User: Which surface of this BlaI/MecI/CopY family transcriptional regulator does the 88-residue minibinder cover?

Target: MPRSPDAPKPTPAELDLLQVLWPLGAATAKQVHEAMLPQRPDVTYATVLRLMQVMHGKGLLSRDESERSHVYAPVHERDALQTNLLQDLMQRAFSGSAKALVLAALKSGISKKERDEIEQLLKDEDKR

Starting binder: GRAERRARLQRIIGTLSALIERLSRAKLREAQAIFSLKAQIEAETDGGEKRRLQEAYARHLREYDELVMGIFALEFIRAAVRKRLAAL

Predicted starting complex, target first:
Amino acid sequence: MPRSPDAPKPTPAELDLLQVLWPLGAATAKQVHEAMLPQRPDVTYATVLRLMQVMHGKGLLSRDESERSHVYAPVHERDALQTNLLQDLMQRAFSGSAKALVLAALKSGISKKERDEIEQLLKDEDKR
Amino acid sequence: GRAERRARLQRIIGTLSALIERLSRAKLREAQAIFSLKAQIEAETDGGEKRRLQEAYARHLREYDELVMGIFALEFIRAAVRKRLAAL
């Protein structure tokens, strides 16, 4: 697992965009906007373009400027960013530990036994 | 032994998958609410009602964003459990 010491933390909106961009690999803002519309029909092209420009400035996206319509690609693989985000959350006490954040999201629908088993797995991962 | 550990990990994966599916459906409902509210705001002419619709829009967008982050974290945990299962 590579450790990226200064990888920026994506906001929820940036992560939502990355969920679309990772399968595309590389895309223009128009292509990303079109791919986001089935899940977010309220989002405008201008919003997507601005967000991608911000993400490029933060180091989340690379930008190929060889064409008039710039092509963006994710700098980090999905798995690497997931690992860095979880590690950052566990280290920074964001509303509690990453375990607390995940367990809060699990409030409904699982038994205490299942919750305890997931919690133990997280402790085993943390020992790394 | 190994059979028991395999069964436990498989059950955890199943629980995580069911939760991720439930949260994904909730995320879709929030997206639909957001889309509907945007149309209502654009059509509304009364300033007070428009403000109330804008507040509802913001609330649903916050819920949507929380679901995005929660699903992403749960997918990571499920991937970690799947990796351990594959190593048995």
């Amino acid at each position: 697992m590579p450790r990226s010491p200064d990888a920026p933390k994506p906001t929820p909106a940036e992560l939502d965009l990355l969920q679309v961009l990772w399968p595309l690999g590389a895309a223009t803002a128009k292509q990303v906007h079109e791919a986001m519309l089935p899940q977010r029909p309220d989002v405008t092209y201008a919003t997507v373009l601005r967000l991608m420009q911000v993400m490029h400035g933060k180091g989340l996206l690379s930008r190929d400027e060889s064409e008039r319509s710039h092509v963006y690609a994710p700098v980090h693989e999905r798995d690497a960013l997931q690992t860095n985000l979880l590690q950052d959350l566990m280290q920074r006490a964001f509303s509690g530990s990453a375990k607390a954040l995940v367990l809060a999201a699990l409030k409904s629908g699982i038994s205490k036994k299942e919750r305890d088993e997931i919690e133990q797995l997280l402790k085993d991962e943390d020992k790394r | 032994g190994r059979a028991e550990r395999r069964a436990r990990l498989q059950r955890i994966i199943g629980t995580l998958s069911a939760l991720i599916e439930r949260l994904s459906r909730a995320k879709l409902r929030e997206a639909q609410a957001i889309f509907s509210l945007k149309a209502q705001i654009e059509a509304e002419t009364d300033g007070g009602e428009k403000r109330r619709l804008q507040e509802a829009y913001a609330r649903h967008l916050r819920e949507y964003d929380e679901l995005v982050m929660g699903i992403f974290a749960l997918e990571f945990i499920r991937a970690a459990v799947r990796k351990r299962l594959a190593a048995l």

Expert: Its two helices cover a largely helical surface. Hydrophobic patches around target Pro12, Leu15, Trp22 and Leu85, and around Leu121 and Leu122, are bordered by charged residues, and the site extends to the target loop carrying Arg40, Pro41 and Asp42. All structures and outcomes here are computed, and none is backed by experiment. Substitutions are in the binder, and each variant is compared with the baseline, the best design so far.

User: I34Y with V81I would impair recognition of the target. True?

Expert: True, recognition is predicted to suffer. Binder Ile34 in helix 1 grazes target Asp42, while binder Val81 in helix 2 rests against target Leu121. Both substitutions add bulk, so crowding is plausible, but the variant has no reliable modelled placement and neither change can be singled out.

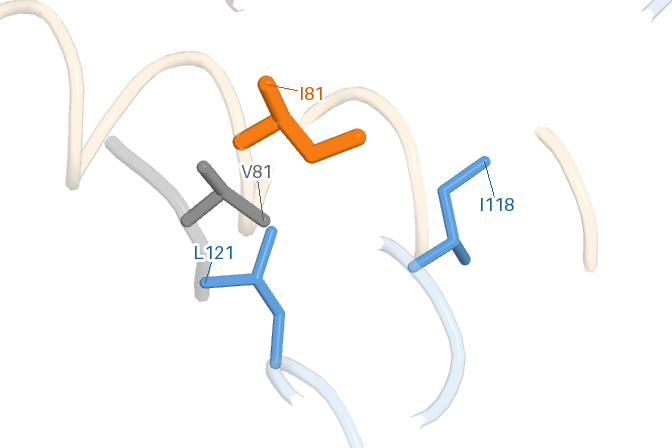
V81I is shown near target Ile118 and Leu121, with the old side chain gray, the new one orange and target residues blue. Each close-up shows one of several predicted models, with close polar atoms joined by dashes; the text counts only contacts that most of the models share.

User: Following E75Q, how does the binder compare with the baseline?

Expert: It is predicted to bind comparably. Binder Glu75 in helix 2 forms a salt bridge with target Arg78, whereas the neutral glutamine hydrogen bonds to target Gln19. One polar interaction may compensate for the other. The baseline keeps glutamate.

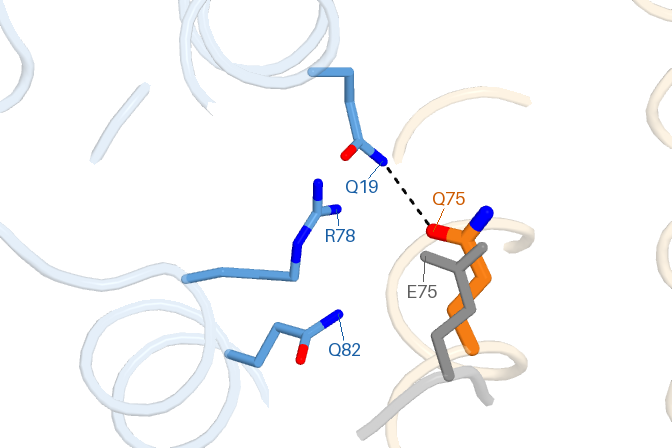
E75Q is shown with target Gln19, Arg78 and Gln82.

User: Is V68F an improvement or a regression?

Expert: A large regression in predicted binding. Binder Val68 in helix 2 sits against target Leu15, and with phenylalanine the binder cannot be placed with confidence. Both side chains are hydrophobic, so the likely problem is a ring too large for the space valine occupies.

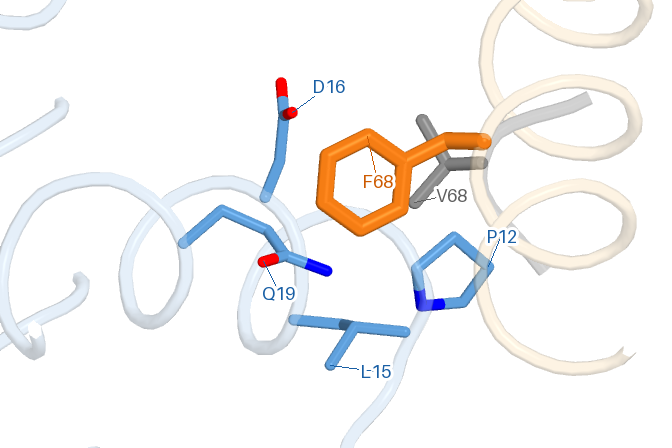
V68F is laid onto the earlier design's pose beside target Pro12, Leu15, Asp16 and Gln19.

User: Is L19F worth pursuing for binding?

Expert: Not for binding, which is predicted to stay about the same. Binder Leu19 in helix 1 meets target Leu106, but phenylalanine finds no consistent partner. Elsewhere, binder Met69 gains contact with target Leu85, and binder Phe72 with target Gln19, which may offset the loss. Leucine stays.

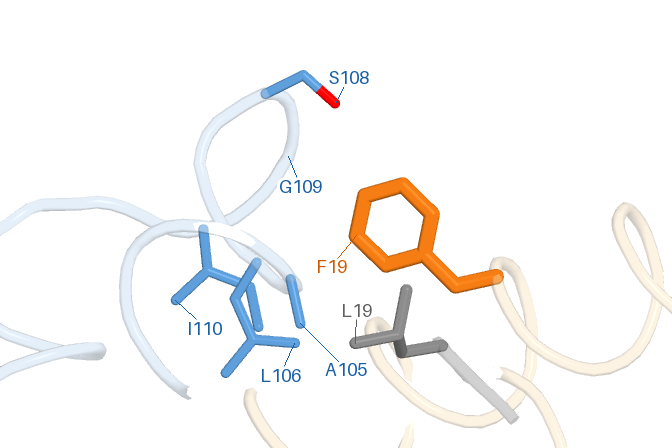
L19F is shown with target Ala105, Leu106, Ser108, Gly109 and Ile110.

User: How does K38L with A80Q stack up against the baseline?

Expert: Behind it in predicted binding. Binder Lys38 in helix 1 donates a hydrogen bond to the backbone of target Asp42, which a leucine side chain cannot do. Binder Ala80 in helix 2 lies against target Glu125, where glutamine would need more room. Either could matter, and the variant's placement is too uncertain to separate them.

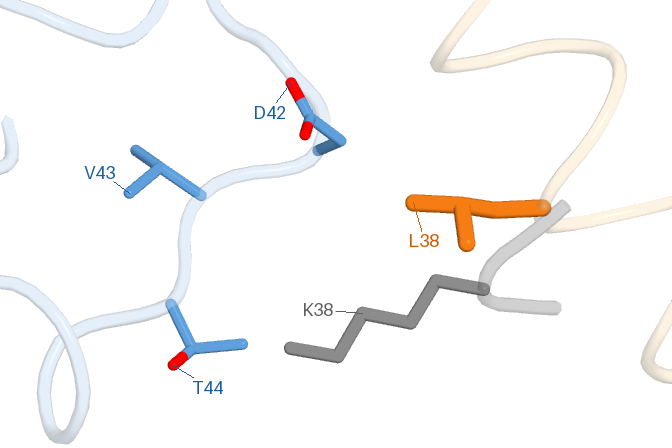
K38L is shown with target Asp42, Val43 and Thr44.

User: F72L would impair recognition of the target. True?

Expert: True, the prediction is poorer recognition. Binder Phe72 in helix 2 nestles among target Leu15, Trp22, Gln82 and Leu85. Leucine remains hydrophobic but lacks the broad, flat ring, and probably cannot span that patch. No dependable bound arrangement emerges for this variant.

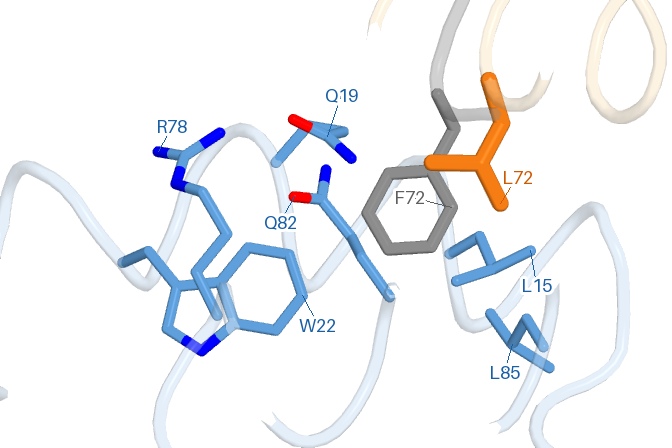
F72L is shown with target Leu15, Gln19, Trp22, Arg78, Gln82 and Leu85.

User: Following K27N, how does binding compare with the baseline?

Expert: It is predicted to be far worse. Binder Lys27 in helix 1 only brushes target Asp16, and the variant has no trustworthy placement. So light a contact does not explain the size of the drop. Asparagine may cost both attraction to the aspartate and helix stability, since it is uncharged and a poor helix former.

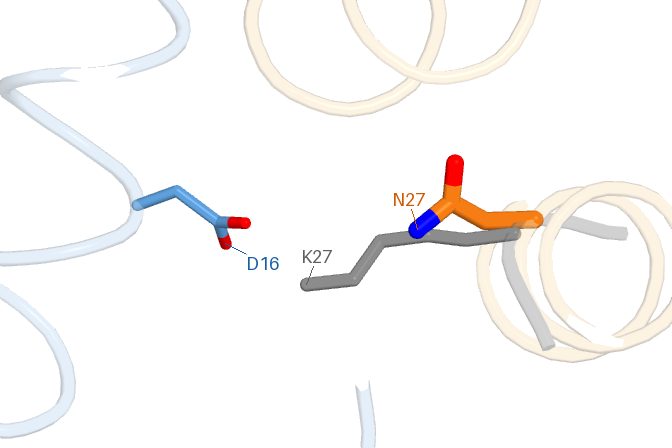
K27N is laid onto the earlier design's pose beside target Asp16.

User: Is F72I an improvement or a regression?

Expert: A predicted regression. The binder's ring again gives way to a smaller side chain at the patch around target Leu15 and Trp22, and the bound arrangement is uncertain. Together with the leucine result, this suggests that hydrophobicity alone is insufficient here.

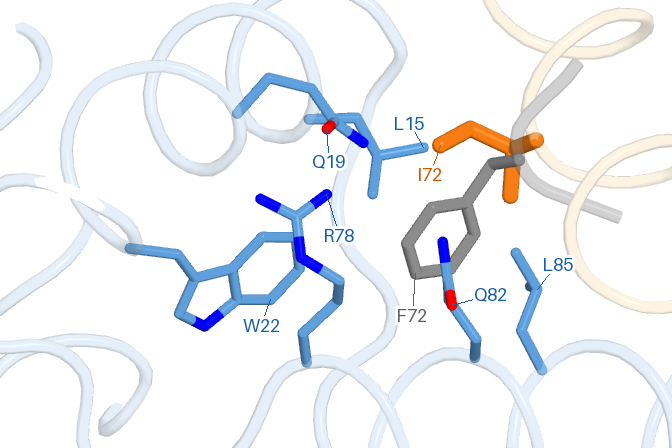
F72I is shown with target Leu15, Gln19, Trp22, Arg78, Gln82 and Leu85.

User: Is R11L with A73E worth pursuing?

Expert: No, it is expected to bind far worse. Binder Arg11 in helix 1 skims target Glu114, and binder Ala73 in helix 2 has no regular target partner. Losing a positive charge near glutamate could hurt, as could adding a negative one to a hydrophobic stretch of the binder. With paired changes and no reliable placement, the cause remains open.

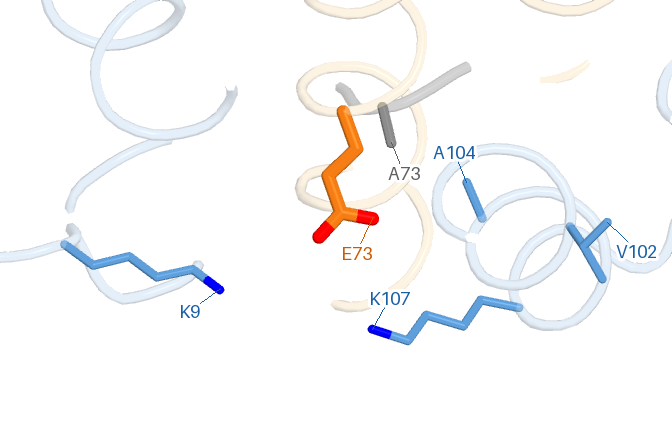
A73E is shown with target Lys9, Val102, Ala104 and Lys107.

User: How does V68W stack up against the baseline?

Expert: Far behind in predicted binding. Tryptophan replaces the compact valine beside target Leu15, and the binder finds no convincing position. As with phenylalanine, a large ring probably keeps helix 2 from seating. The starting design is still the baseline.

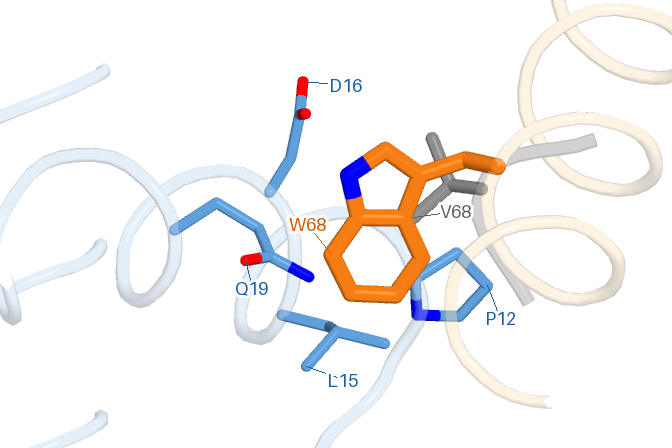
V68W is laid onto the earlier design's pose beside target Pro12, Leu15, Asp16 and Gln19.

User: F76T would impair recognition of the target. True?

Expert: Not true; recognition is predicted to improve, and this becomes the baseline. Binder Phe76 in helix 2 contacts target Gln82, Thr83 and Leu86. Threonine retains target Gln82 and Leu86, while binder Arg8 loses its contact with target Glu117. A smaller, partly polar side chain may suit this mixed surface, though the contacts alone do not explain the gain.

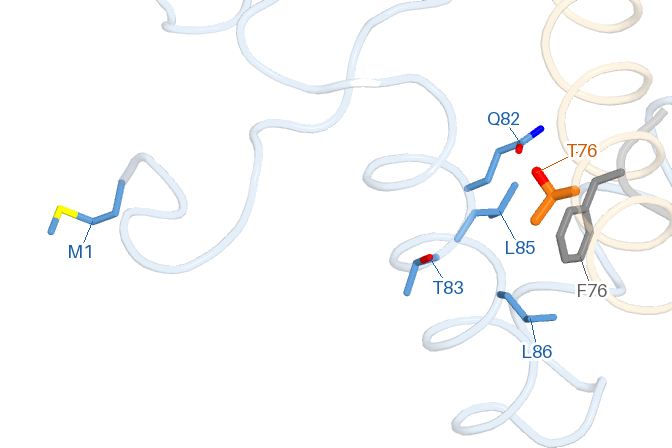
F76T is shown with target Met1, Gln82, Thr83, Leu85 and Leu86.

User: Following R84E, how does the binder compare with that baseline?

Expert: Its predicted binding is comparable, so arginine stays. Binder Arg84 in helix 2 now forms a salt bridge with target Glu125 but also lies against the like-charged target Arg128. Glutamate meets target Leu121 instead. Binder Arg5 gains a salt bridge to target Glu117, which binder Leu9 also touches, while binder Arg8 approaches the positive target Lys113. These changes may roughly cancel.

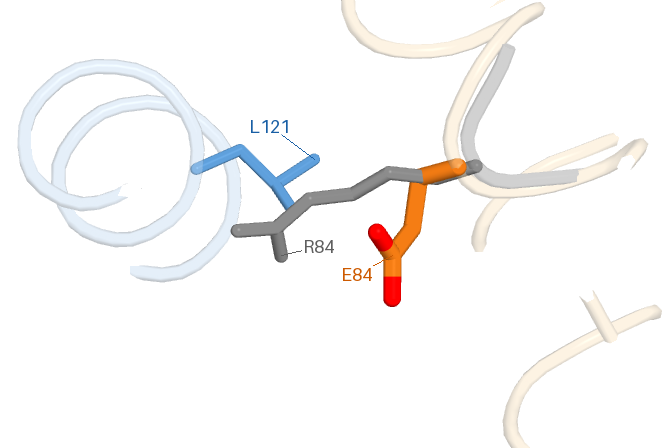
R84E is shown near target Leu121, with the old binder laid onto the new pose.

User: Is V68T an improvement or a regression?

Expert: Neither; it is predicted to perform on par. Binder Val68 touches target Pro12 and Leu15 in this baseline, and threonine does likewise. Their branched shapes are nearly identical, so size appears to matter more here than strict hydrophobicity. Valine is retained.

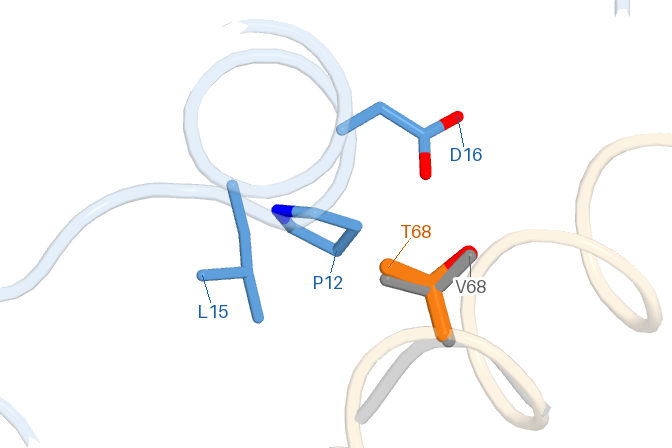
V68T is shown with target Pro12, Leu15 and Asp16.

User: Is R84K worth pursuing?

Expert: Not for binding, which is essentially unchanged in the prediction. Lysine keeps the charge but trades arginine's contacts with target Glu125 and Arg128 for target Leu121, and binder Ala73 gains contact with target Phe94. Since glutamate fares similarly, the sign of this charge seems unimportant.

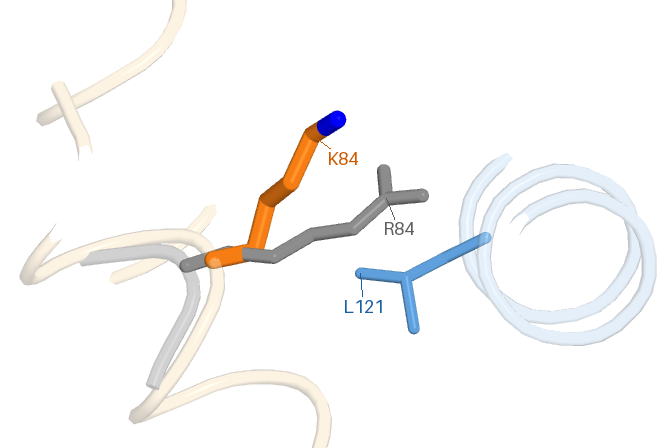
R84K is shown near target Leu121, with the old binder laid onto the new pose.

User: How does F35A with Y57R stack up against the baseline?

Expert: Ahead of it in predicted binding, and both substitutions are carried forward. Binder Phe35 in helix 1 leans on target Pro41 and Asp42, which alanine scarcely reaches. In helix 2, binder Tyr57 only grazes target Asp42, whereas arginine forms a salt bridge with it, despite the positive target Arg40 nearby. The charge pair may outweigh the lost packing, but neither substitution is assessed alone.

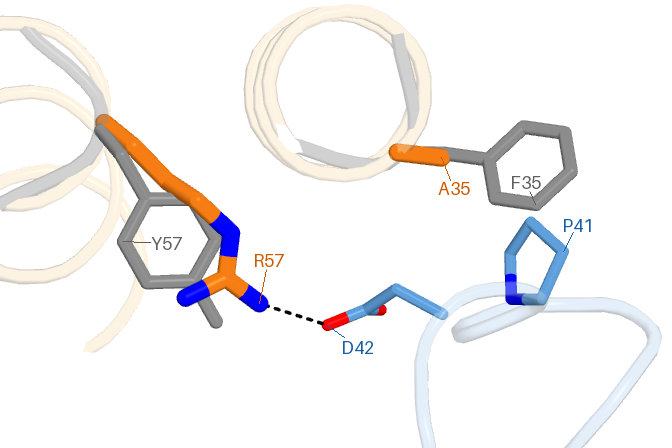
F35A and Y57R are shown near target Pro41 and Asp42, with the old binder laid onto the new pose.

User: L23Q would impair recognition of the target. True?

Expert: Not true; predicted recognition improves, and L23Q joins the baseline. Binder Leu23 in helix 1 lightly touches target Ala105, and glutamine makes similarly faint contact with target Ser108. A polar amide may be more comfortable at this margin of the interface, though such slight contacts leave the reason unclear.

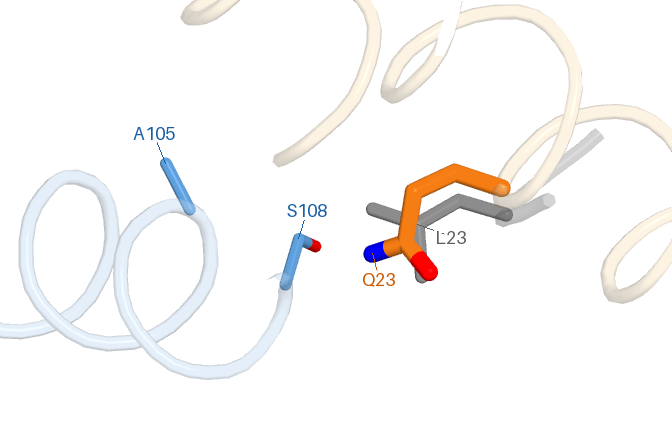
L23Q is shown with target Ala105 and Ser108.

User: Following F72I on this baseline, how does the binder compare?

Expert: It is predicted to bind worse. Binder Phe72 reaches target Leu15, Trp22, Leu81, Gln82 and Leu85. Isoleucine keeps target Leu15 and Gln82 and adds Gln19, but gives up the hydrophobic Trp22, Leu81 and Leu85. Binder Val68 also loses target Leu15. This supports the inference that the ring's reach matters.

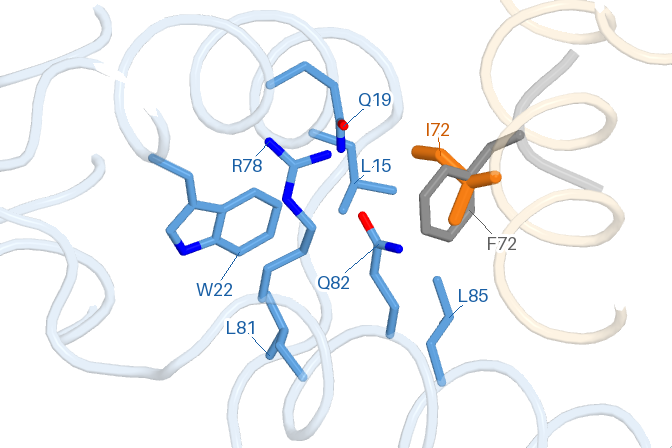
F72I is shown with target Leu15, Gln19, Trp22, Arg78, Leu81, Gln82 and Leu85.

User: Is R22L an improvement or a regression?

Expert: A regression in computed binding. Neither arginine nor leucine at this helix 1 position holds a lasting target contact. Binder Thr15 gains contact with target Ile110, and binder Arg84 a salt bridge with target Asp124, so the contacts do not account for the decline. Leucine may be poorly suited to a position facing solvent.

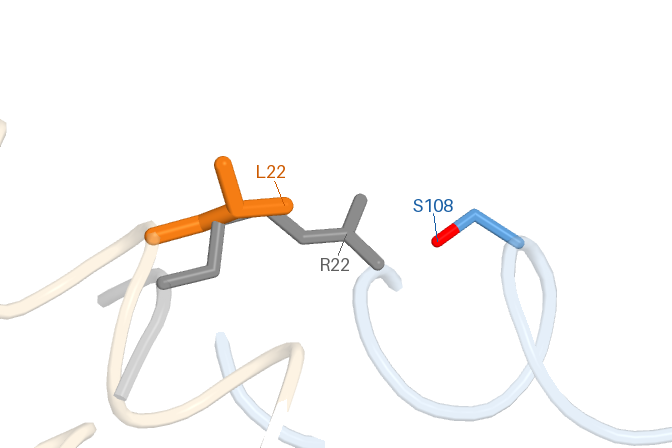
R22L is shown with target Ser108.

User: Is R84F worth pursuing?

Expert: Not for binding, which is predicted to remain level. Binder Arg84 here sits near the like-charged target Arg128. Phenylalanine removes that pairing and lies against target Leu121 and Glu125, while binder Ala80 picks up target Leu86. Added packing seems to count for little near this helix end.

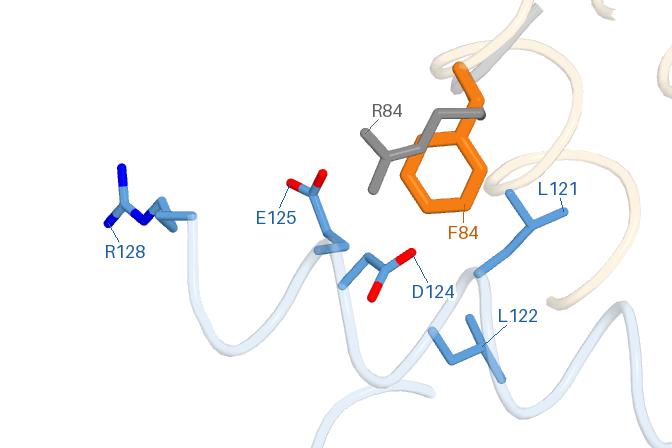
R84F is shown with target Leu121, Leu122, Asp124, Glu125 and Arg128.

User: Which design is best overall?

Expert: The one carrying L23Q, F35A, Y57R and F76T. It is predicted to bind far better than the start, with a confidently modelled interface.

Its sequence is: GRAERRARLQRIIGTLSALIERQSRAKLREAQAIASLKAQIEAETDGGEKRRLQEARARHLREYDELVMGIFALETIRAAVRKRLAAL

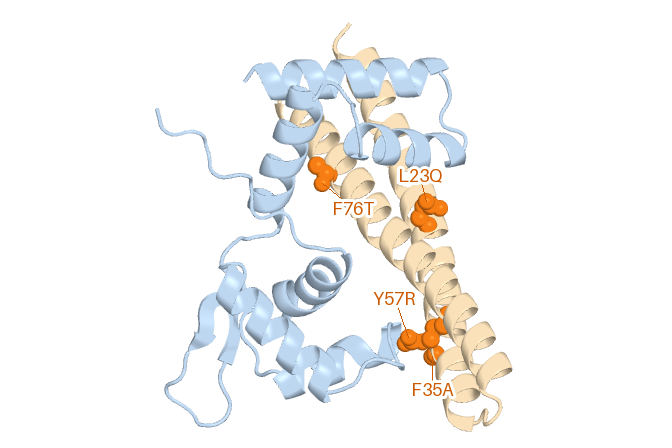
The whole final complex shows the target in pale blue and the binder in pale orange, with side chains that differ from the start as orange spheres.

User: What does this target want from a binder?

Expert: Along helix 2, the predictions favor a phenylalanine ring at binder position 72, spanning target Leu15, Trp22, Leu81 and Leu85. They favor compact neighbors: valine or threonine at 68, against target Pro12 and Leu15, and threonine over phenylalanine at 76, beside target Gln82 and Leu86. Binder Met69, Ile77 and Val81 supply further modelled hydrophobic contact, though their individual importance is unresolved.

Around that core, the favored design offers positive charges and hydrogen bond donors to the target's aspartates. Binder Lys27 forms a salt bridge and binder Tyr64 a hydrogen bond with target Asp16, while binder Lys38 and Arg57 engage target Asp42. The support for binder Arg57 comes only together with Ala35. Glutamine is preferred to leucine at binder position 23, and positions 19, 75 and 84 tolerate the substitutions tried.

In the binder, the predictions disfavor large rings at 68, leucine or isoleucine at 72, asparagine at 27 and leucine at 22. They also disfavor I34Y with V81I, K38L with A80Q, and especially R11L with A73E, each judged only as a pair.